Biochemist: The target is a helix-hairpin-helix DNA-binding motif class 1 domain-containing protein from unclassified candidate division NC10, possibly just one domain of it. The binder is an antibody Fv.

Target sequence: MRAEAPTPIKVDLNQAGVEELGRLPGITPSLAERIARNRPYRKLDDLVTRKVLGKKQFARIRELVLVNRGSQ

Starting Fv: VH: QVQLQQSGADLVRPGASVKLSCTASGFTIAYDHMHWVKQRPEQGLEWIGRIYPFNGNTKYAPKFQDKATLTADTSSNTAYLQLSSLTSEDTAVYYCGRNFSSGSWGQGTTLTVSS VL: DIVMTQSQKLMSTSVGDRVSITCKASQIINVYVAWYQQKPGQSPKPLIYLAAKRATGVPDRFTGSGSGTDFTLTINNVQSDDLADYFCLQNDLNTNTFGAGTKLELK

A model of the two together, with the target as the first chain:
């Protein structure tokens, strides 16, 4: 049945606009601004270790976001 | 309504500098990447660079590193493109754009460099 | 530098046709491709981002596809209003590069 699944499209934490960030699950407009204010991110875990998001908030979006190596 | 309003057409002499502006309404530029693009007549679009106005971080295409300087003023919600040492090759329409992927573009500013 | 190659400079079509405009990246860029439409005297207008997502207000007859290096903009049921220049853009975070463009005209 699974011939070819499309590659999941993920939101880049460093490049996405605040409106796109706000479309992530559990990300309010104020949380989206907090993410943007704390750019750049070097890795996904920075969201938690730098206290931008709580652990539960991060878990909801972990598989929906990325950090492109060139986005520092 | 989201809009990017660019400064008016400009006619300048070779060797001079010019500063083009792009003022946003309907959103704050602080948290979005602001891009600049050059288009010469009958030529394609060339990306000049981008700025993240919140912290002033910039990236430039290599061709423009010695030509262009991007700045922004979050209090006036305005991004700027400064072009130096103007030549006839700089005659073009210059566009500003928000977040390329889903954002708005300005109406363009025509720059004419005339000897 | 990432080069974006649009091998078709000019394409002729008829109203109602299906047209595919191609763009090839000089290296793997995953899905970081956008497509723009530009009509004479107008600013470029965003159509597609992240290879396949339509920008706000773009009709569903415009579709984007591809990943890696080979990308396609498909226009189904071409209308006269679709006659324009079409540009691909790689929007990797370090740099951005436009293709040279493809002009779509009526036969």
């Amino acid at each position: 049945m699974r011939a070819e699944a499309p590659t999941p499209i993920k939101v880049d934490l460093n490049q996405a606009g605040v409106e796109e960030l706000g479309r992530l699950p559990g990300i309010t407009p104020s949380l989206a601004e907090r993410i943007a204010r704390n750019r750049p991110y070097r890795k996904l875990d920075d969201l938690v270790t730098r206290k931008v998001l709580g652990k539960k908030q991060f878990a909801r979006i972990r598989e929906l976001v990325l950090v492109n190596r060139g986005s520092q | 309504q989201v809009q990017l309003q660019q400064s008016g057409a400009d006619l300048v002499r070779p060797g001079a500098s010019v500063k083009l502006s792009c003022t946003a309404s309907g959103f704050t530029i602080a948290y979005d990447h602001m891009h600049w693009v050059k288009q010469r007549p009958e030529q394609g679009l060339e990306w000049i660079g981008r700025i993240y106005p919140f912290n002033g971080n910039t990236k430039y295409a290599p061709k423009f590193q010695d030509k262009a300087t991007l700045t922004a003023d979050t209090s006036s919600n305005t991004a700027y493109l400064q072009l130096s040492s103007l030549t006839s090759e700089d005659t073009a329409v210059y566009y500003c754009g928000r977040n390329f992927s889903s954002g708005s573009w300005g109406q363009g500013t025509t720059l004419t460099v005339s000897s | 530098d990432i080069v974006m190659t649009q091998s078709q400079k000019l394409m002729s079509t008829s109203v109602g046709d299906r047209v595919s405009i191609t763009c090839k990246a000089s290296q793997i860029i995953n899905v970081y491709v956008a497509w723009y439409q530009q009509k004479p005297g107008q600013s470029p207008k965003p159509l597609i981002y992240l290879a396949a997502k339509r920008a706000t207000g773009v009709p569903d007859r415009f579709t984007g596809s591809g990943s890696g290096t080979d990308f396609t903009l498909t226009i189904n049921n071409v209308q006269s209003d679709d006659l324009a220049d079409y540009f691909c853009l790689q929007n990797d975070l370090n740099t951005n590069t436009f293709g040279a463009g493809t002009k779509l005209e009526l036969k």

Where is the site?

Structural biologist: It spans helical residues, including Val18 to Glu20, Glu33, Ala36 and Arg37, and loops around Ile9, Gln15, Arg39 and Leu66 to Gln72. All structures and outcomes here are computed predictions, plausible but not measured. Antibody residues carry HC or LC for the heavy or light chain, unprefixed residues are the target's, and numbering runs sequentially along each chain.

Biochemist: The first round is HC His33Phe, where the histidine rests against Gln15. What happens?

Structural biologist: Predicted affinity decreases, and the variant cannot be placed reliably on the target. A purely hydrocarbon ring may be a poor neighbor for the polar amide of Gln15. The starting Fv remains the current lead.

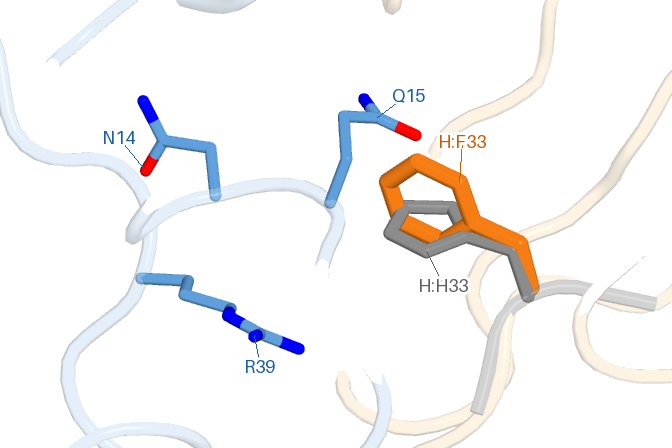
HC His33Phe is overlaid on the earlier pose near Asn14, Gln15 and Arg39, with the old side chain gray, the new one orange and target residues blue. Each close-up shows one of several predicted models, with close polar atoms joined by dashes; the text follows the consensus of the predictions, so the two can differ.

Biochemist: LC Asp92 only grazes Asn68. What about LC Asp92Phe?

Structural biologist: This swap also lowers predicted affinity and is dropped. No dependable pose emerges, but a bulky hydrophobic ring plausibly fits badly beside that polar loop.

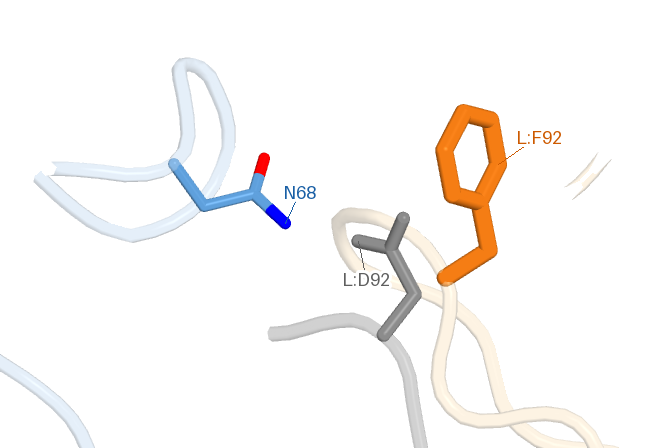
LC Asp92Phe is overlaid on the earlier pose beside Asn68.

Biochemist: HC Arg50Asn removes a charge that has no lasting contact with the target. Does it matter?

Structural biologist: Predicted affinity holds about level, so the lead stands. The asparagine does not engage the target either.

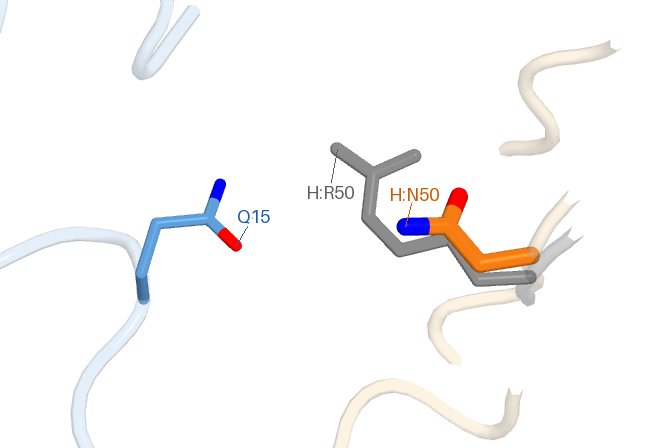
HC Arg50Asn is shown with Gln15.

Biochemist: And HC Arg50Ser, at the same position?

Structural biologist: Again predicted affinity is essentially unchanged, and arginine stays. Serine finds no partner, although the LC Asp92 backbone gains a hydrogen bond to Asn68. The side chain at HC position 50 seems to contribute little.

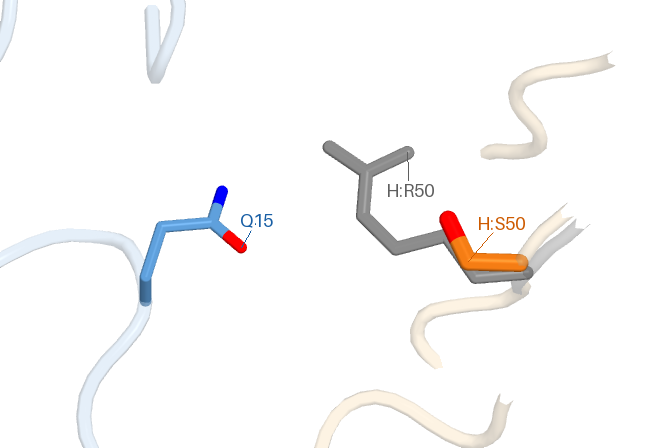
HC Arg50Ser is shown with Gln15.

Biochemist: Next is HC Tyr31Gln + HC Asp32His + HC His33Leu, in CDR-H1. The tyrosine lies against Val18, Glu33, Ala36 and Arg37 and hydrogen-bonds to Arg37. The aspartate skims Gly17 and Val18, and the histidine meets Gln15.

Structural biologist: Predicted affinity decreases sharply, leaving no trustworthy pose, and the set is discarded. Losing the tyrosine's broad contact is a likely cause, though this round cannot separate the swaps.

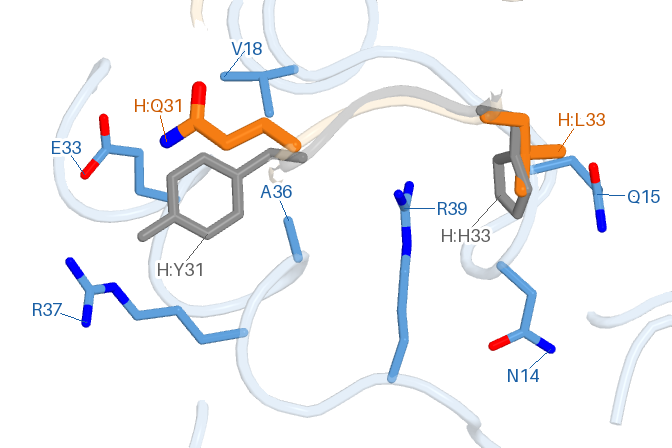
HC Tyr31Gln + HC His33Leu are overlaid on the earlier pose near Gln15, Val18, Glu33, Ala36 and Arg37.

Biochemist: What if only that tyrosine on the helices changes, as HC Tyr31Arg?

Structural biologist: There is a large decrease in predicted affinity, so tyrosine stays. The new contacts are uncertain. Presumably a flat ring suits Val18, Ala36 and the aliphatic stems of Glu33 and Arg37, whereas arginine is flexible and brings positive charge close to Arg37.

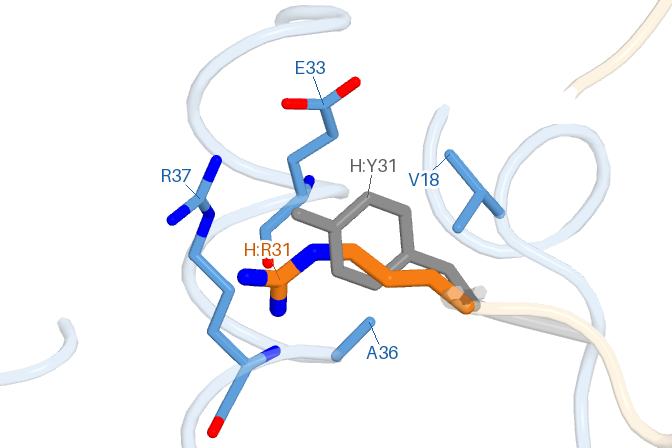
HC Tyr31Arg is overlaid on the earlier pose among Val18, Glu33, Ala36 and Arg37.

Biochemist: Now take HC His33Leu + LC Tyr32Ile + LC Leu93Arg. The histidine contacts Gln15, the tyrosine leans on Leu66, and the leucine brushes Asn68 and Gly70.

Structural biologist: Predicted affinity falls steeply, and none is kept. Without a reliable pose, the cause is open: it could be lost polarity near Gln15, lost aromatic packing against Leu66, the added charge, or a combination.

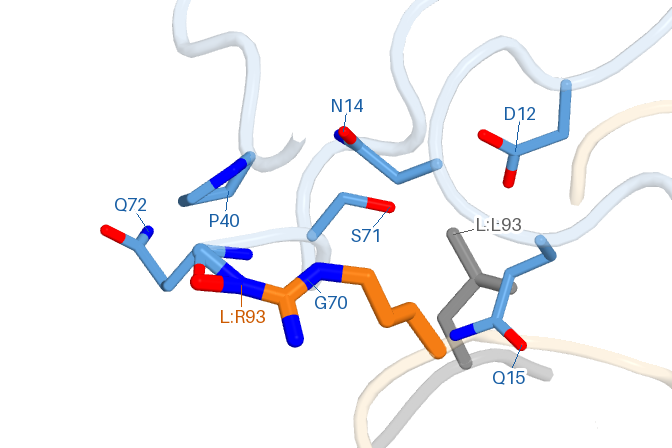
LC Leu93Arg is shown with Asp12, Asn14, Gln15, Pro40 and Gly70 to Gln72.

Biochemist: LC Leu50, in CDR-L2, sits against Ile9. How does LC Leu50Val fare?

Structural biologist: Predicted affinity increases, making this the current lead. Valine keeps the hydrophobic contact with Ile9, and LC Leu93 now settles against Asn14. The shorter side chain may let the light chain seat a little differently.

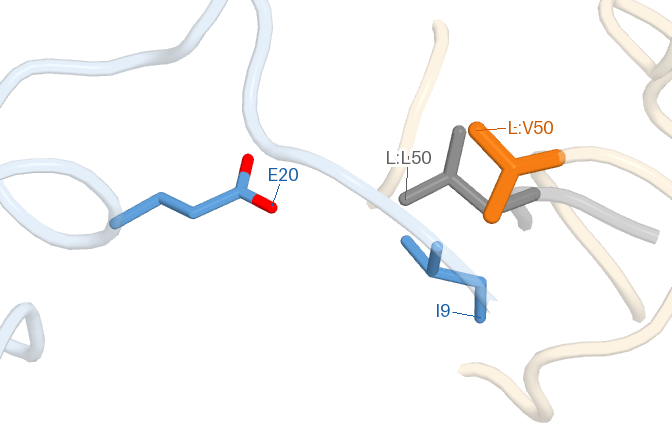
LC Leu50Val is shown with Ile9 and Glu20.

Biochemist: In this lead, HC His33 lightly touches Asn14, Gln15 and Arg39, HC Tyr52 hydrogen-bonds to the Ala36 backbone, and HC Phe54 lies on Arg37. What does HC His33Asn + HC Tyr52Phe + HC Phe54Tyr do?

Structural biologist: It decreases predicted affinity and is set aside. The asparagine bonds to the Asn14 backbone, the phenylalanine meets Arg39, and the new tyrosine stays on Arg37. The pose shifts: hydrogen bonds form from LC Tyr32 to the Val67 backbone and from the LC Asn91 backbone to Asn68, while HC Asp32 loses its bond to the Val18 backbone. Removing the hydroxyl that held Ala36 may contribute, but no swap is isolated.

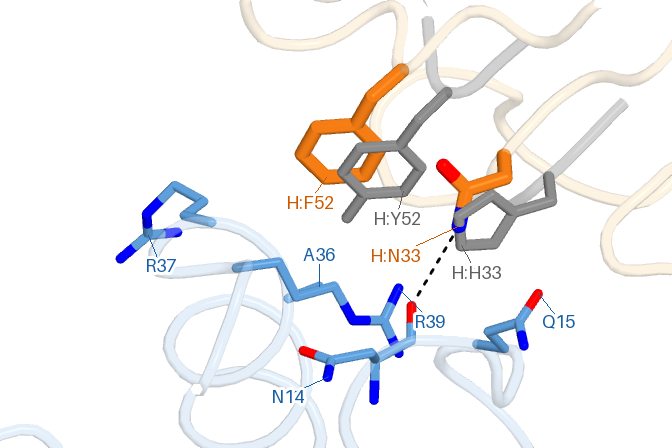
HC Tyr52Phe + HC His33Asn are shown with Asn14, Gln15, Ala36, Arg37 and Arg39.

Biochemist: HC Tyr31Arg comes up on this lead too. Here the tyrosine covers the same helical patch, and its backbone hydrogen-bonds to Arg39.

Structural biologist: Once more predicted affinity decreases greatly, with no credible placement, and the swap is rejected. The repeat supports the idea that this patch needs the ring.

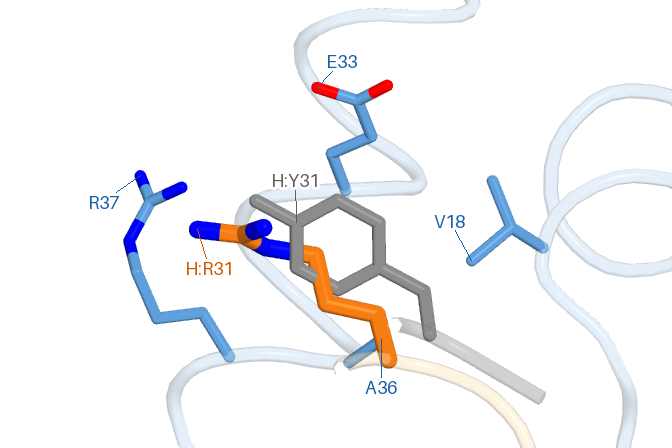
HC Tyr31Arg is shown with Val18, Glu33, Ala36 and Arg37.

Biochemist: Then comes HC Ala30Lys + LC Asn30Asp + LC Val50Leu. The alanine and asparagine have no persistent target contacts, and the valine on Ile9 reverts to leucine.

Structural biologist: Predicted affinity increases, and all three enter the current lead. Leucine still meets Ile9, and neither new charge makes a stable contact. The LC Asn91 backbone gains a hydrogen bond to Asn68 and LC Asp92 rests on Gly70, while HC Asp32 loses its bond to the Val18 backbone. Only the two charges now distinguish this design from the start, so one or both appear useful, perhaps through longer-range electrostatics. Direct contacts do not explain it.

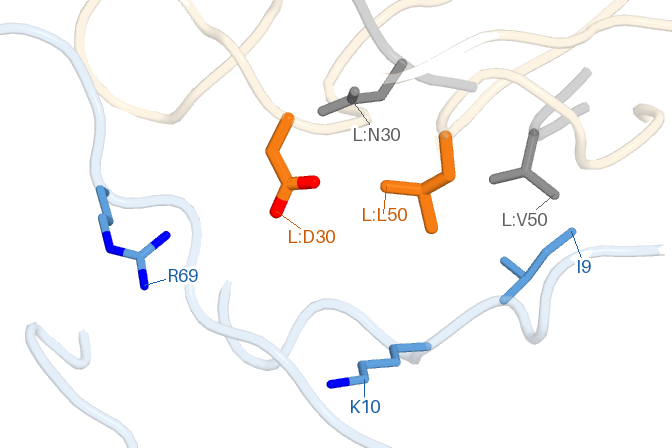
LC Val50Leu + LC Asn30Asp are shown with Ile9, Lys10 and Arg69.

Biochemist: HC His33 now just reaches Asn14 and Gln15. What about HC His33Tyr?

Structural biologist: An increase in predicted affinity makes it the current lead. Tyrosine only skims Asn14, Gln15 and Arg39, but LC Asn91 gains a hydrogen bond to Gln15. Since phenylalanine did worse here, the hydroxyl may be what makes a large ring suit this polar spot, although the two swaps have different backgrounds.

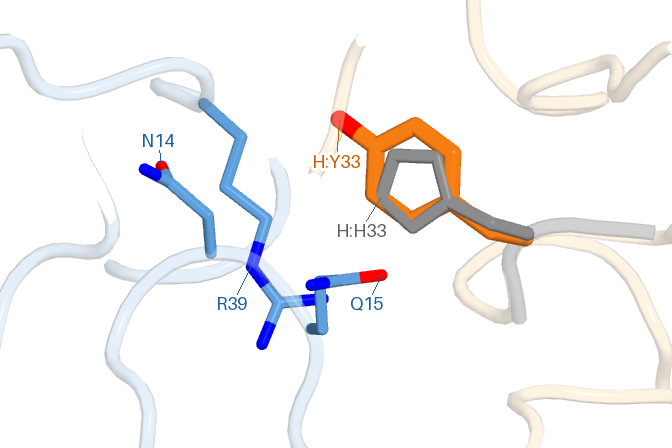
HC His33Tyr is shown with Asn14, Gln15 and Arg39.

Biochemist: LC Tyr32 lies against Leu66 and Asn68 and hydrogen-bonds to the Val67 backbone. What follows from LC Tyr32Trp?

Structural biologist: Predicted affinity hardly moves, and tyrosine is retained. Tryptophan spreads across Asp12, Leu66, Val67 and Asn68 but lacks the hydrogen bond, so wider packing probably offsets that loss.

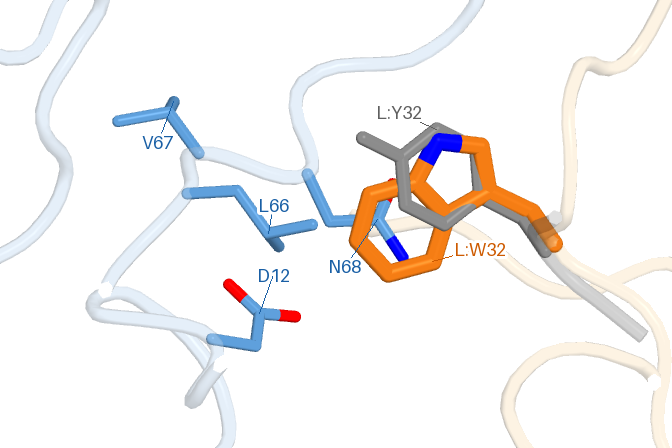
LC Tyr32Trp is shown with Asp12, Leu66, Val67 and Asn68.

Biochemist: LC Tyr49Arg changes a framework residue that hydrogen-bonds to Glu20. What is the effect?

Structural biologist: Predicted affinity stays about the same, and the lead is unchanged. Arginine forms a salt bridge with Glu20. Pulling charges away from water has a cost, which may cancel the benefit of pairing them.

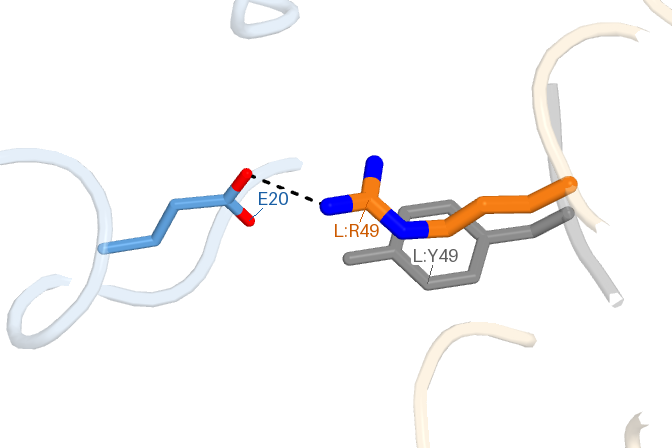
LC Tyr49Arg is shown with Glu20.

Biochemist: And LC Thr95Ser, at a CDR-L3 position with no regular target partner?

Structural biologist: It is neutral for predicted affinity and is not carried forward. HC Asn99 picks up contact with Gln15, but the serine remains unengaged, which probably explains the indifference.

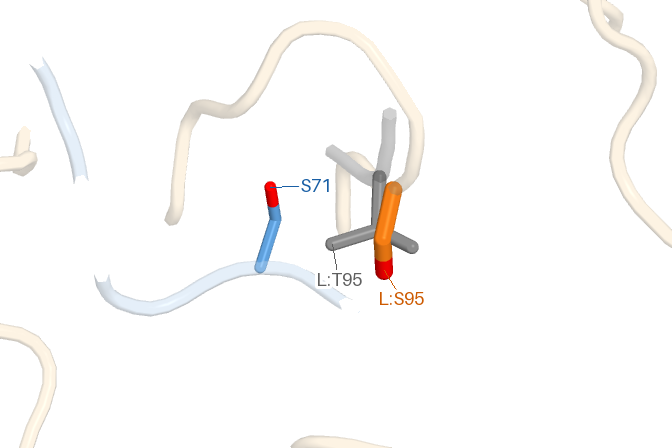
LC Thr95Ser is shown with Ser71.

Biochemist: LC Tyr49Glu puts an acid in place of the tyrosine bonded to Glu20. How does that go?

Structural biologist: There is no appreciable change in predicted affinity, so the lead stands. Glutamate makes no lasting contact, HC Tyr33 settles against Asn14, and LC Asn91 loses its bond to Gln15. With either charge tolerated, this position's link to Glu20 looks dispensable.

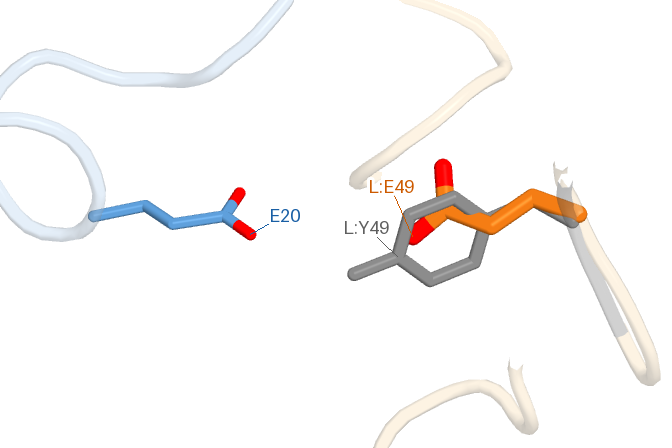
LC Tyr49Glu is shown with Glu20.

Biochemist: Consider HC Tyr52Trp + LC Tyr32Arg + LC Leu93Val. HC Tyr52 lies on Arg39 and hydrogen-bonds to it and to the Ala36 backbone. LC Tyr32 holds the stretch from Leu66 to Asn68, and LC Leu93 covers Asn14 and Gln15.

Structural biologist: Predicted affinity decreases by a wide margin, and the lead is kept. The variant has no well-defined pose. Disturbing three contact patches together may be too much, but no single swap can be blamed.

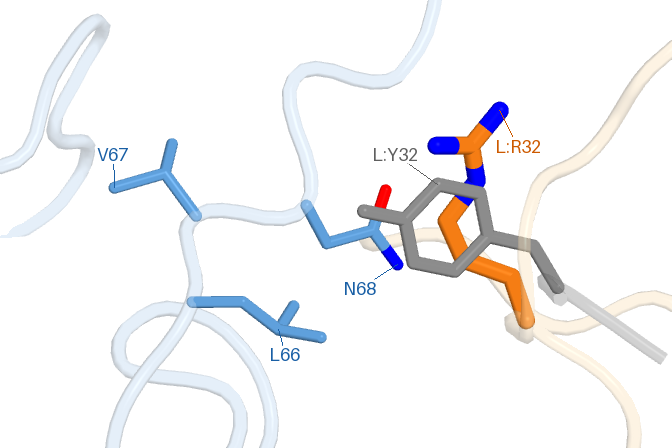
LC Tyr32Arg is shown with Leu66, Val67 and Asn68.

Biochemist: Which design is best overall?

Structural biologist: The lead from round twelve, which is the starting Fv with HC Ala30Lys + HC His33Tyr + LC Asn30Asp. Its predicted affinity is far higher than at the start, and its interface is modelled with moderate confidence.

Final Fv: VH: QVQLQQSGADLVRPGASVKLSCTASGFTIKYDYMHWVKQRPEQGLEWIGRIYPFNGNTKYAPKFQDKATLTADTSSNTAYLQLSSLTSEDTAVYYCGRNFSSGSWGQGTTLTVSS VL: DIVMTQSQKLMSTSVGDRVSITCKASQIIDVYVAWYQQKPGQSPKPLIYLAAKRATGVPDRFTGSGSGTDFTLTINNVQSDDLADYFCLQNDLNTNTFGAGTKLELK

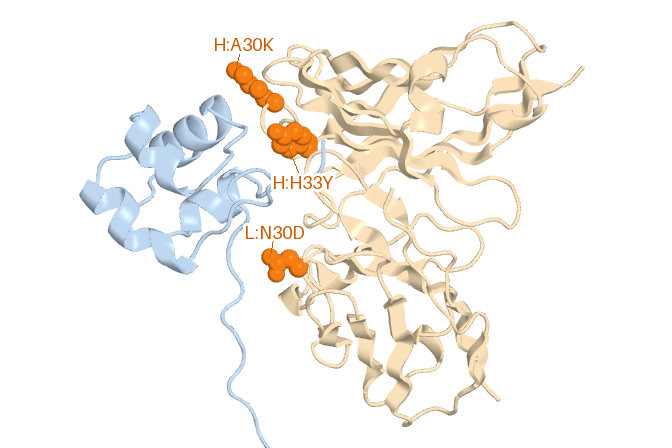
The final complex has the target in pale blue and the binder in pale orange, with side chains that differ from the start as orange spheres.

Biochemist: So what does this target want from a binder?

Structural biologist: The predictions most clearly favor an aromatic ring on the patch of Val18, Glu33, Ala36 and Arg37, supplied by HC Tyr31. They also favor tyrosine at HC position 33 near Gln15, and tyrosine or tryptophan at LC position 32 against Leu66. LC position 50 suits leucine or valine against Ile9.

The modelled interface also rests on HC Tyr52 bonding to Ala36 and Arg39, HC Phe54 against Arg37, LC Asn91 bonding to Gln15 and Asn68, and LC Leu93 against Asn14 and Gln15. Salt bridges join HC Arg98 to Glu19 and LC Lys53 to Glu20. None of these is tested alone. HC Lys30 and LC Asp30 are favored as a pair, even though the lysine ends up near the like charge of Arg37.

HC position 50 and LC positions 49 and 95 tolerate the swaps tried. The predictions argue against arginine at HC position 31, against phenylalanine at HC position 33 or LC position 92, where the neighbors are polar, and against replacing several contacting rings at once.